The target is the MSP domain of Arabidopsis thaliana vesicle-associated protein 2-2: LLDIQPRTLQFAVDLKKQTSCVVQLTNTTHHYVAFKVKTTSPKKYCVRPNVGVVAPKSTCEFTVIMQAFKEPPPDMVCKDKFLIQSTAVSAETTDEDITASMFSKAEGKHIEENKLRVTLV

The starting design is an 83-residue minibinder: MEALIRFLLRENEDDEEDRRFLRSLRRQVRASPRLREFLAYELGKRMPEINQEADDAREFAFYAVNAMEVIVARFERLERAAQ

Modelled complex:
């Protein structure tokens, strides 16, 4: 449903300021596509927006902001991940209409999932 | 532990990186009772949060695999420190 770039987010290690990455979502289909973003470390990241709708054949973005480190990480290893769930929706669907149940497979919906990983630089 | 790893492999059929981790972990758990017990203990502590946060089996697998990666990394650090 969505082509997502990059698949690995690079964040500079900085003890004084937040750092960020932009993720691009390209809808290659003729459907409106809703997305939702989750992370394994919600206290560490701010995702803006964390839900949205991408029009047919269009691109949108979300930004991941990582909080500054309190102290240097011992080995530059980060196991944090992001999960992007996407599903086709009607043209009338707005960002405010997006609910968690829209991404449930319980009603036979086609849900695509994409995982993003993190590297520290 | 083996049954959980088999379940996670089924839920991650499209993610070769996670499958590679899970296959390696299965081998390590078979070879090391210490790792198996450490992993079971640490994962058990995290399981309530994982179940609360996951909306379905796929999200459960997403959170569970990540927790296992973190726990294995900690185990490896503790093993090095014990030398």
């Amino acid at each position: 449903l969505l082509d997502i770039q990059p698949r690995t987010l690079q964040f500079a290690v900085d003890l004084k300021k937040q750092t960020s990455c932009v993720v691009q979502l390209t809808n290659t289909t003729h459907h409106y596509v809703a997305f939702k973003v989750k992370t394994t470390s919600p206290k560490k990241y701010c995702v803006r927006p964390n839900v949205g709708v991408v029009a047919p054949k269009s691109t949108c973005e979300f930004t991941v902001i990582m909080q500054a480190f309190k102290e240097p990480p011992p080995d530059m290893v980060c196991k944090d991940k992001f999960l992007i769930q996407s599903t086709a929706v009607s043209a009338e669907t707005t960002d405010e209409d997006i609910t968690a149940s829209m991404f449930s497979k319980a009603e036979g919906k086609h849900i695509e999932e994409n995982k993003l990983r993190v590297t520290l630089v | 532990m083996e049954a959980l790893i088999r379940f996670l492999l089924r839920e991650n059929e499209d993610d070769e990186e996670d499958r590679r981790f899970l296959r390696s972990l299965r081998r390590q758990v078979r070879a090391s009772p210490r790792l198996r017990e450490f992993l079971a203990y640490e994962l058990g502590k995290r399981m309530p949060e994982i179940n609360q946060e996951a909306d379905d089996a796929r999200e459960f697998a997403f959170y569970a695999v990540n927790a296992m990666e973190v726990i294995v990394a900690r185990f490896e650090r503790l093993e090095r420190a014990a030398q």

The site is a stretch of strands and neighbouring loops, rich in positive charge from target Lys36, Lys38, Lys81, Lys115 and Arg117. The binder meets these with acidic side chains, while its Phe62 lies between target residues including Thr40, Phe82 and Leu83.

All structures and binding changes here are computed, not measured. Each candidate adds mutations to the parent, the best binder so far.

## Candidate 1: Acids at 15, 18 and 59

Binder Asp15 forms a salt bridge with target Lys115, Asp18 with target Lys81, Lys115 and Arg117, and Glu59 with target Lys36 and Lys38. Does Asp15Glu + Asp18Arg + Glu59His give the target a stronger partner?

Prediction: No, a weaker one. No reliable pose emerges, but arginine at 18 would plausibly be repelled by the basic patch.

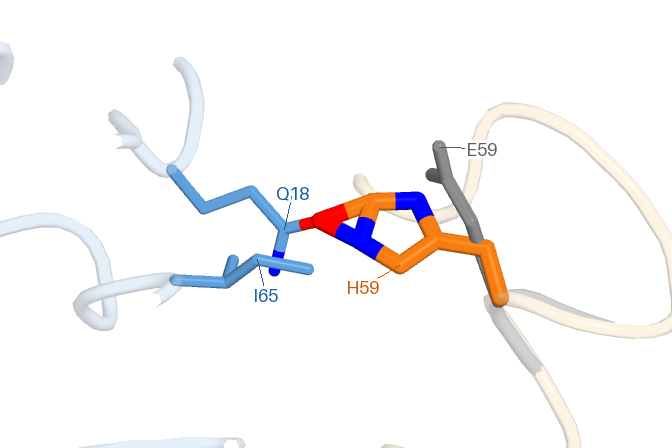
Glu59His near target Gln18 and Ile65, with the old binder laid onto the new pose (old side chain gray, new orange, target residues blue). Dashes in these pictures mark polar contacts in a single prediction; the text goes by what most predictions agree on, which may be fewer bonds.

## Candidate 2: Tryptophans and a serine

Like Asp18, binder Glu69 pairs with target Lys81. Is Asp18Trp + Glu59Ser + Glu69Trp expected to enhance or reduce affinity?

Prediction: Expected to reduce it. The binder's placement is uncertain, though removing these acids probably sacrifices charge pairing.

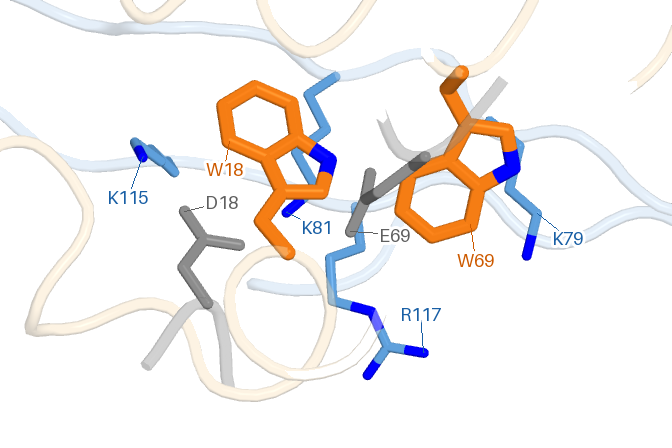
Asp18Trp and Glu69Trp with target Lys79, Lys81, Lys115 and Arg117.

## Candidate 3: A larger ring

Binder Phe62 nestles against target Phe82 and Leu83, while Val70 grazes target Lys79. How does Asp18Gln + Phe62Trp + Val70Glu affect the bound state?

Prediction: It is destabilised. With no trustworthy pose, lost charge at 18 and crowding at 62 are only possible causes.

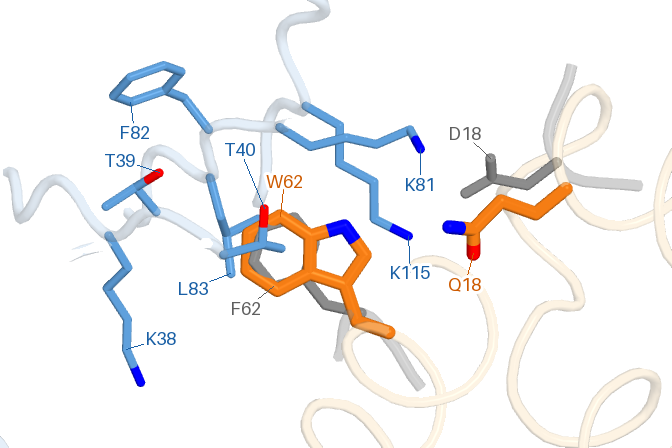
Phe62Trp and Asp18Gln with target Thr40, Lys81, Phe82, Leu83 and Lys115.

## Candidate 4: Around the start of helix 4

Binder Asp56 and Arg58 sit near like charges, target Glu113 and Lys105 respectively. Would Asp56Leu + Arg58Asp + Glu59Tyr + Phe62Gln make binding worse or better?

Prediction: Worse. The pose is unresolved. Losing the Glu59 salt bridges and the Phe62 ring may outweigh any relief from repulsion.

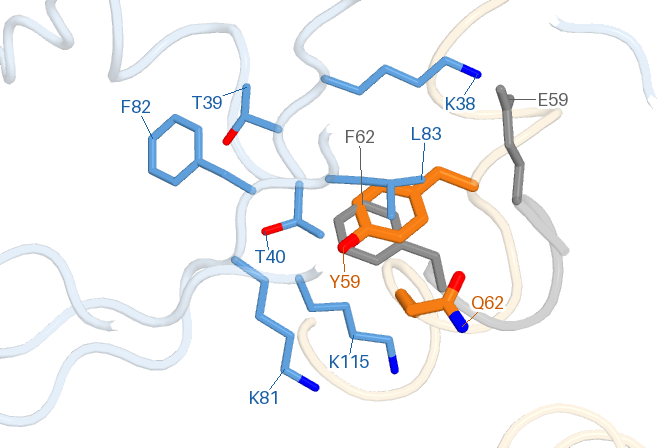
Glu59Tyr and Phe62Gln with target Lys38, Thr40, Phe82 and Leu83.

## Candidate 5: Away from the interface

Binder Ala3, Gln28 and Arg74 make no lasting target contact. Claim: Ala3Glu + Gln28Arg + Arg74Glu binds better than the parent. Agree or disagree?

Prediction: Agree, and this becomes the parent. The new residues also stay clear of the target, so contacts don't explain the gain. A more negative binder may suit the basic site.

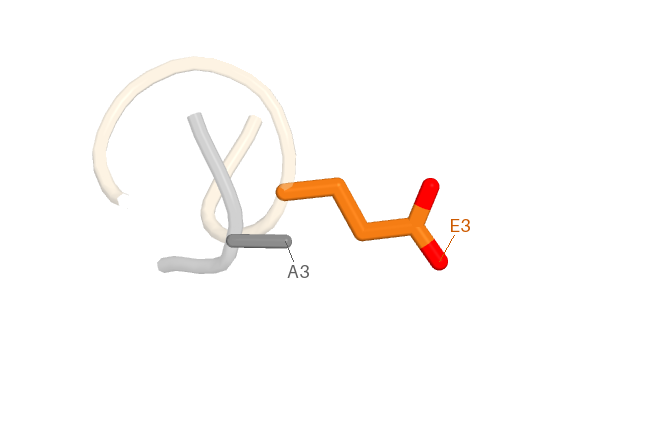
Ala3Glu, with no target residue close enough to draw.

## Candidate 6: Two asparagines and a valine

Binder Asn12 hydrogen-bonds to target Lys115. Binder Asn66 touches target Thr40 and bonds to the backbone of target Lys79, a residue Val70 now rests against. Does Asn12Ala + Asn66Asp + Val70Asp make a stronger partner?

Prediction: No, a weaker one. No dependable pose is found. Aspartate cannot donate asparagine's side-chain hydrogen bond, which may matter more than added negative charge.

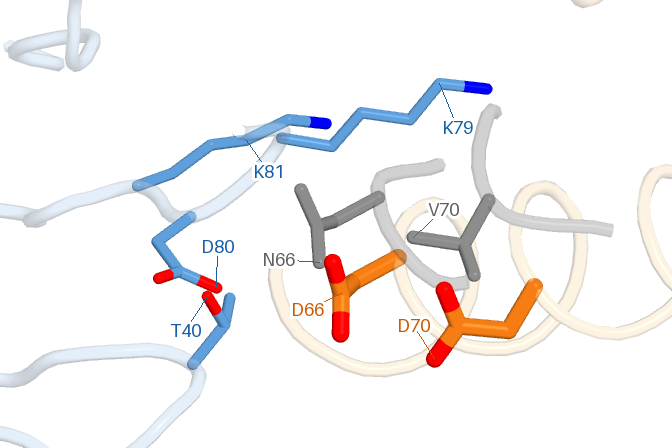
Asn66Asp and Val70Asp with target Thr40, Lys79, Asp80 and Lys81.

## Candidate 7: Revisiting 15, 18 and 59

Binder Asp15 and Asp18 share target Lys115, and Glu59 bridges target Lys36 and Lys38. Should Asp15Trp + Asp18Glu + Glu59His enhance or reduce affinity?

Prediction: Neither, so the parent stays. Trp15 lies against target Glu113 and Lys115, Glu18 bridges only to that lysine, and His59 touches target Lys38 without salt bridges. Keeping an acid at 18 may help explain the contrast with candidate 1, although the parent and position 15 also differ.

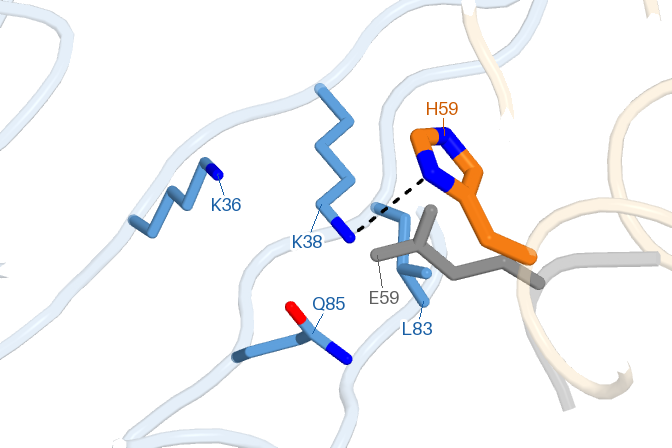
Glu59His with target Lys36, Lys38, Leu83 and Gln85.

## Candidate 8: Helix 3 and its loop

Binder Glu53 hydrogen-bonds through its backbone to target Lys38, Asp56 brushes target Phe103 and Ser104, and Leu8 has no steady contact. What does Leu8Ala + Glu53Arg + Asp56Tyr do to the bound state?

Prediction: It is essentially unaltered, and the parent stays. Arg53 and Tyr56 bond to the target backbone at Thr40 and Ala100 respectively. Binder Asp55 and Glu59 lose their bridges to target Lys36, perhaps cancelling those gains.

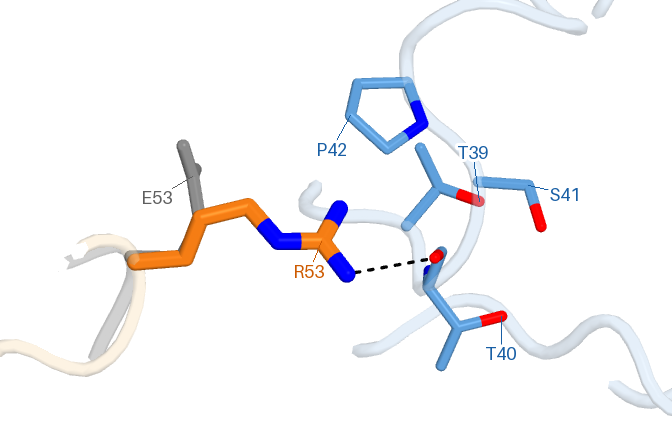
Glu53Arg with target Thr39, Thr40, Ser41 and Pro42.

## Candidate 9: A ring at 53

Of binder Glu3, Glu53 and Ala81, only Glu53 engages the target. Would Glu3Ala + Glu53Tyr + Ala81Arg make binding worse or better?

Prediction: Neither, and it is set aside. Tyr53 keeps the backbone bond to target Lys38 and adds contact with target Pro42, apparently to little net effect.

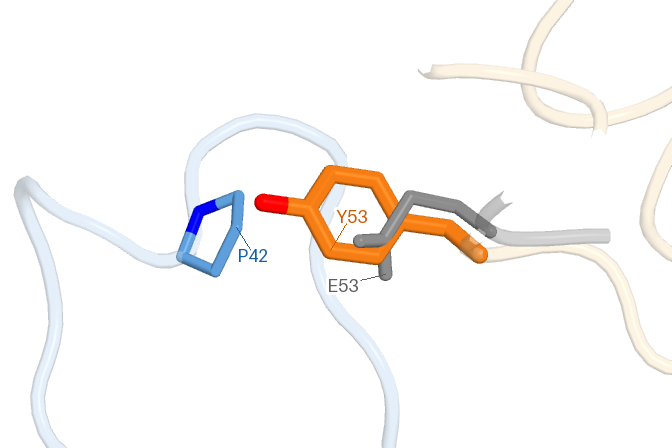
Glu53Tyr with target Pro42.

## Candidate 10: Arginine in new company

Binder Arg26 and Asn51 lie off the interface, while Glu53 holds target Lys38 through its backbone. Claim: Arg26Leu + Asn51Ile + Glu53Arg beats the parent. Agree or disagree?

Prediction: Agree, it binds better and becomes the parent. Arg53 bonds to the backbone of target Thr39 and leans on target Pro42. That may contribute, but Leu26 and Ile51 could also help without touching the target.

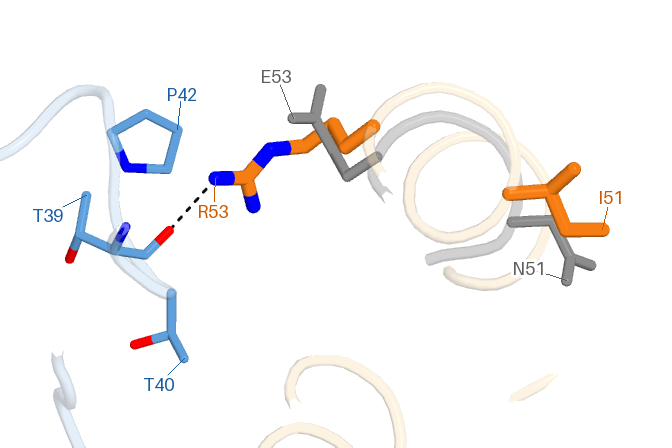
Glu53Arg and Asn51Ile with target Thr39, Thr40 and Pro42.

## Candidate 11: An amide at 56

Binder Asp56 skims target Gln85 and Phe103, and Arg23 has no steady contact. How does Arg23Glu + Asp56Asn change binding?

Prediction: It leaves binding about as is, and the parent stays. Asn56 touches the target only lightly and Glu23 finds no partner, consistent with little change.

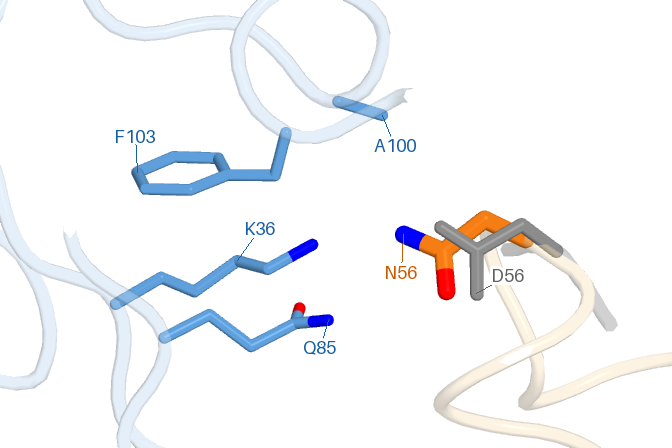
Asp56Asn with target Lys36, Gln85, Ala100 and Phe103.

## Candidate 12: Across the scaffold

Binder Arg6, Pro48, Ala64 and Ala81 all lack steady target contacts. Does Arg6Glu + Pro48Gly + Ala64Val + Ala81Arg make a stronger partner?

Prediction: Yes, slightly, and it becomes the parent. None of the replacements engages the target, so contacts offer no explanation.

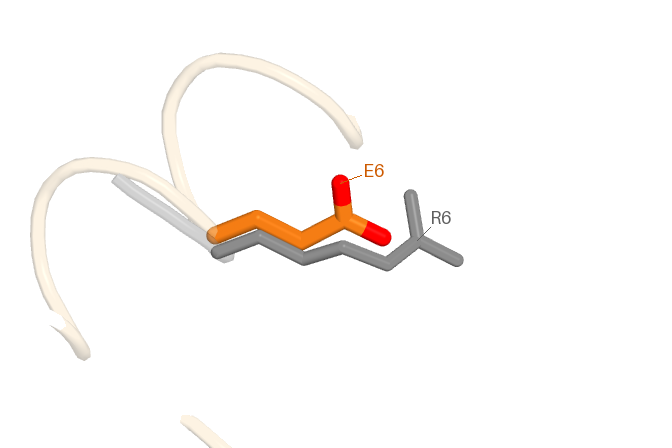
Arg6Glu, with no target residue near enough to show.

## Candidate 13: Positions 53 and 66

Binder Arg53 and Asn66 bond to the target backbone at Thr39 and Lys79 respectively. Is Arg53Leu + Asn66Trp expected to enhance or reduce affinity?

Prediction: Expected to reduce it. Trp66 keeps the backbone bond and spreads across target Thr40, Lys79 and Lys81, but Leu53 loses its bond and hardly reaches target Pro42. That loss is a plausible cause, though tryptophan's bulk may also count.

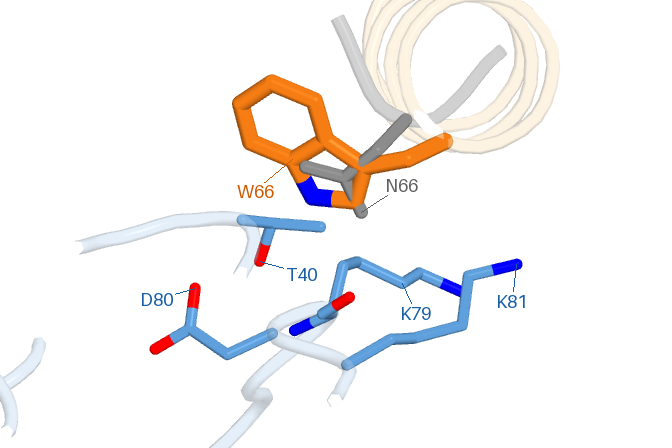
Asn66Trp with target Thr40, Lys79, Asp80 and Lys81.

## Candidate 14: Mostly loops

Binder Asn12 bonds to target Lys115, Asp56 grazes target Gln85 and Phe103, and Glu13 and Ser24 lack steady contacts. How does Asn12Ser + Glu13Pro + Ser24Asp + Asp56Tyr affect the bound state?

Prediction: It is greatly destabilised. Tyr56 gains hydrogen bonds to target Gln85 and Glu113, but Ser12 loses contact. Binder Asp18 lets go of target Lys81 and Arg117, and Asp55 of target Lys36. The altered loops may pull these acids out of position.

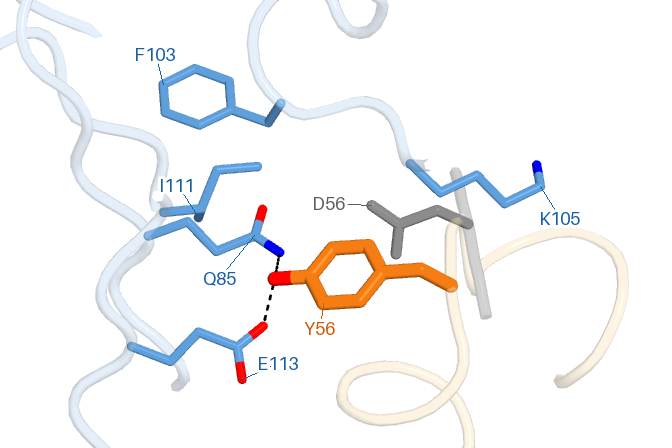
Asp56Tyr with target Gln85, Phe103, Lys105, Ile111 and Glu113.

## Candidate 15: Neutral polar side chains

Binder Asp18 and Glu59 pair with the target's basic patches, while Asp56 makes only glancing contact. Would Asp18Gln + Asp56Thr + Glu59Asn make binding worse or better?

Prediction: Far worse. Gln18 hydrogen-bonds to target Lys115, Thr56 to target Glu113, and Asn59 touches target Leu83. The salt bridges from 18 and 59 vanish, and neutral contacts seem unable to replace them.

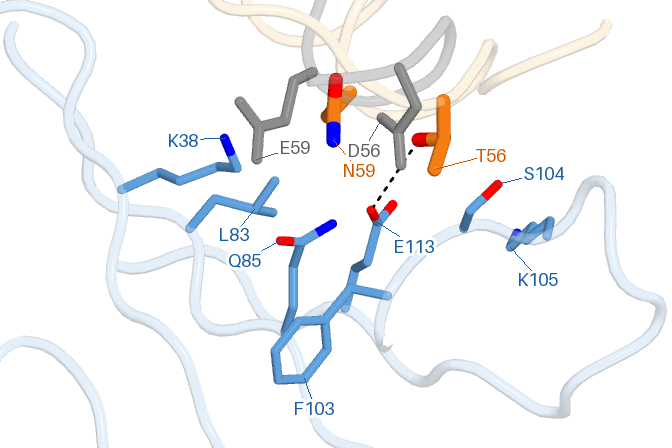
Glu59Asn and Asp56Thr with target Lys38, Leu83, Gln85 and Glu113.

## Candidate 16: Positions 20 and 56

Binder Arg20 is off the interface, and Asp56 still skims target Gln85 and Phe103. Claim: Arg20Glu + Asp56Asn binds better than the parent. Agree or disagree?

Prediction: Disagree; it's about equal, so the parent stays. Glu20 finds no partner and Asn56 remains loosely engaged, echoing candidate 11.

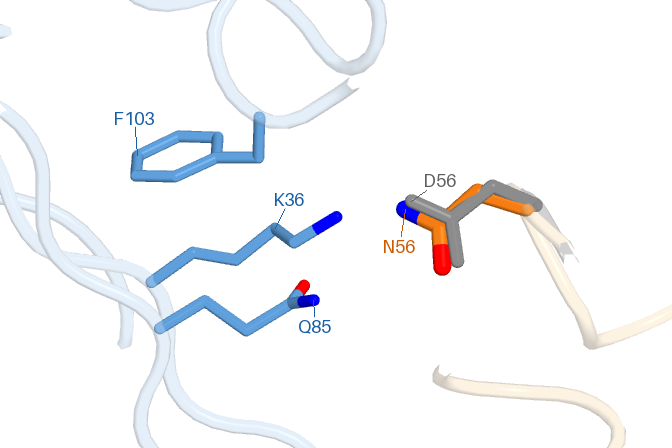
Asp56Asn with target Lys36, Gln85 and Phe103.

## Candidate 17: Positions 56 and 73

Binder Ala73 just reaches target Lys79, much as Asp56 does target Phe103. How does Asp56Asn + Ala73Val change binding?

Prediction: It boosts binding, giving a new parent. Asn56 now hydrogen-bonds to the backbone of target Phe103, while Val73 still only brushes target Lys79. The bond may help, but Asp56Asn also appears in two neutral candidates, so credit belongs to the pair.

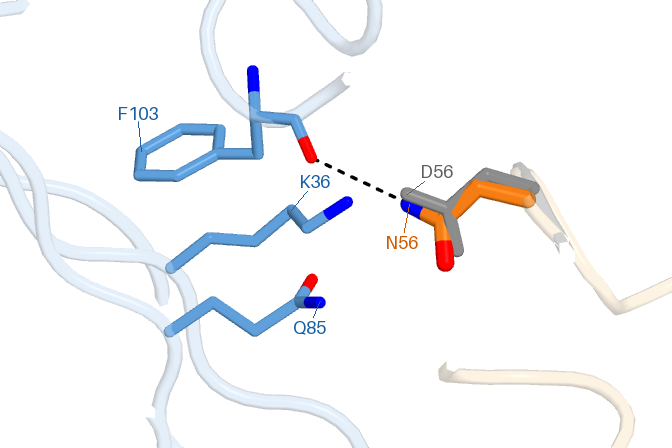
Asp56Asn beside target Lys36, Gln85 and Phe103.

## Candidate 18: Across three helices

Binder Arg53 and Asn66 bond to the target backbone, Val73 grazes target Lys79, and Glu6 has no steady contact. Is Glu6Arg + Arg53Tyr + Asn66Asp + Val73Arg going to boost binding or erode it?

Prediction: It erodes binding severely. The pose is too uncertain to read. Disrupted hydrogen bonds at 53 and 66, or repulsion between binder Arg73 and target Lys79, could contribute.

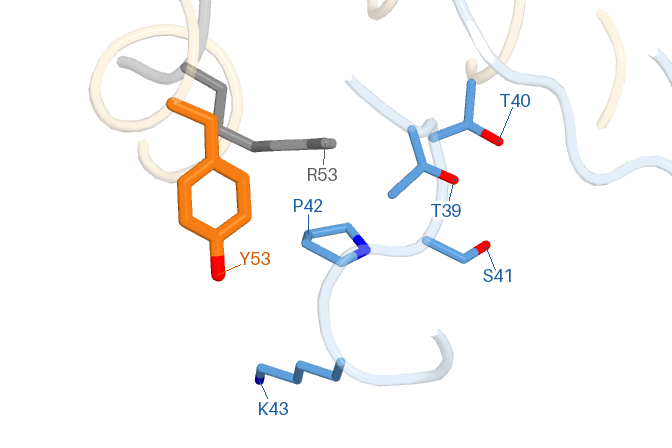
Arg53Tyr with target Thr39, Thr40, Ser41, Pro42 and Lys43.

## What this target wants

The best design is candidate 17, which also carries the mutations of candidates 5, 10 and 12: MEELIEFLLRENEDDEEDRRFLRSLLRRVRASPRLREFLAYELGKRMGEIIQRADNAREFAFYVVNAMEVIVVEFERLERRAQ

It is predicted to bind far better than the start, with moderate confidence in the modelled interface.

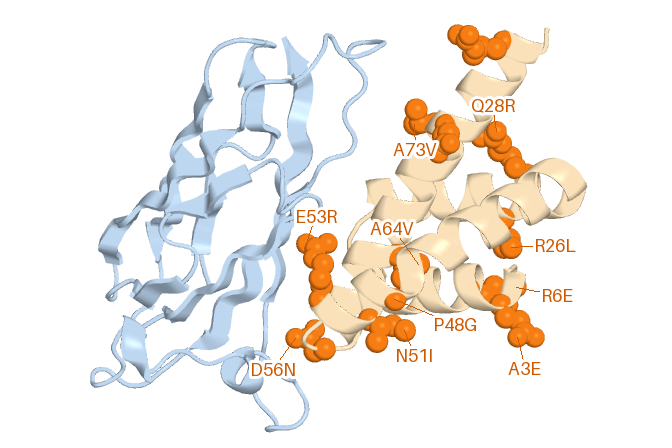
The final complex, target pale blue and binder pale orange, with side chains that differ from the start as orange spheres.

The predictions favor acids facing the target's basic residues. Binder Asp15, Glu17, Asp18 and Glu69 cover target Lys81, Lys115 and Arg117, while binder Asp55 and Glu59 meet target Lys36 and Lys38. Every candidate without an acid at 18 fares worse, though always alongside other mutations. Positions 15 and 59 tolerate replacement in one combination.

Between these patches, the favored design keeps aromatic Phe62 against target Phe82 and Leu83, and Tyr63 against target Thr40. Around them it uses hydrogen-bond donors, Arg53, Asn56 and Asn66, to reach the target backbone at Thr39, Phe103 and Lys79 respectively. Binder Arg77 pairs with target Asp75, and changes away from the interface can also help.

The predictions argue against combinations that strip several salt-bridging acids, replace Phe62 or Asn66, or gain a loop contact while breaking the charge network around Asp18.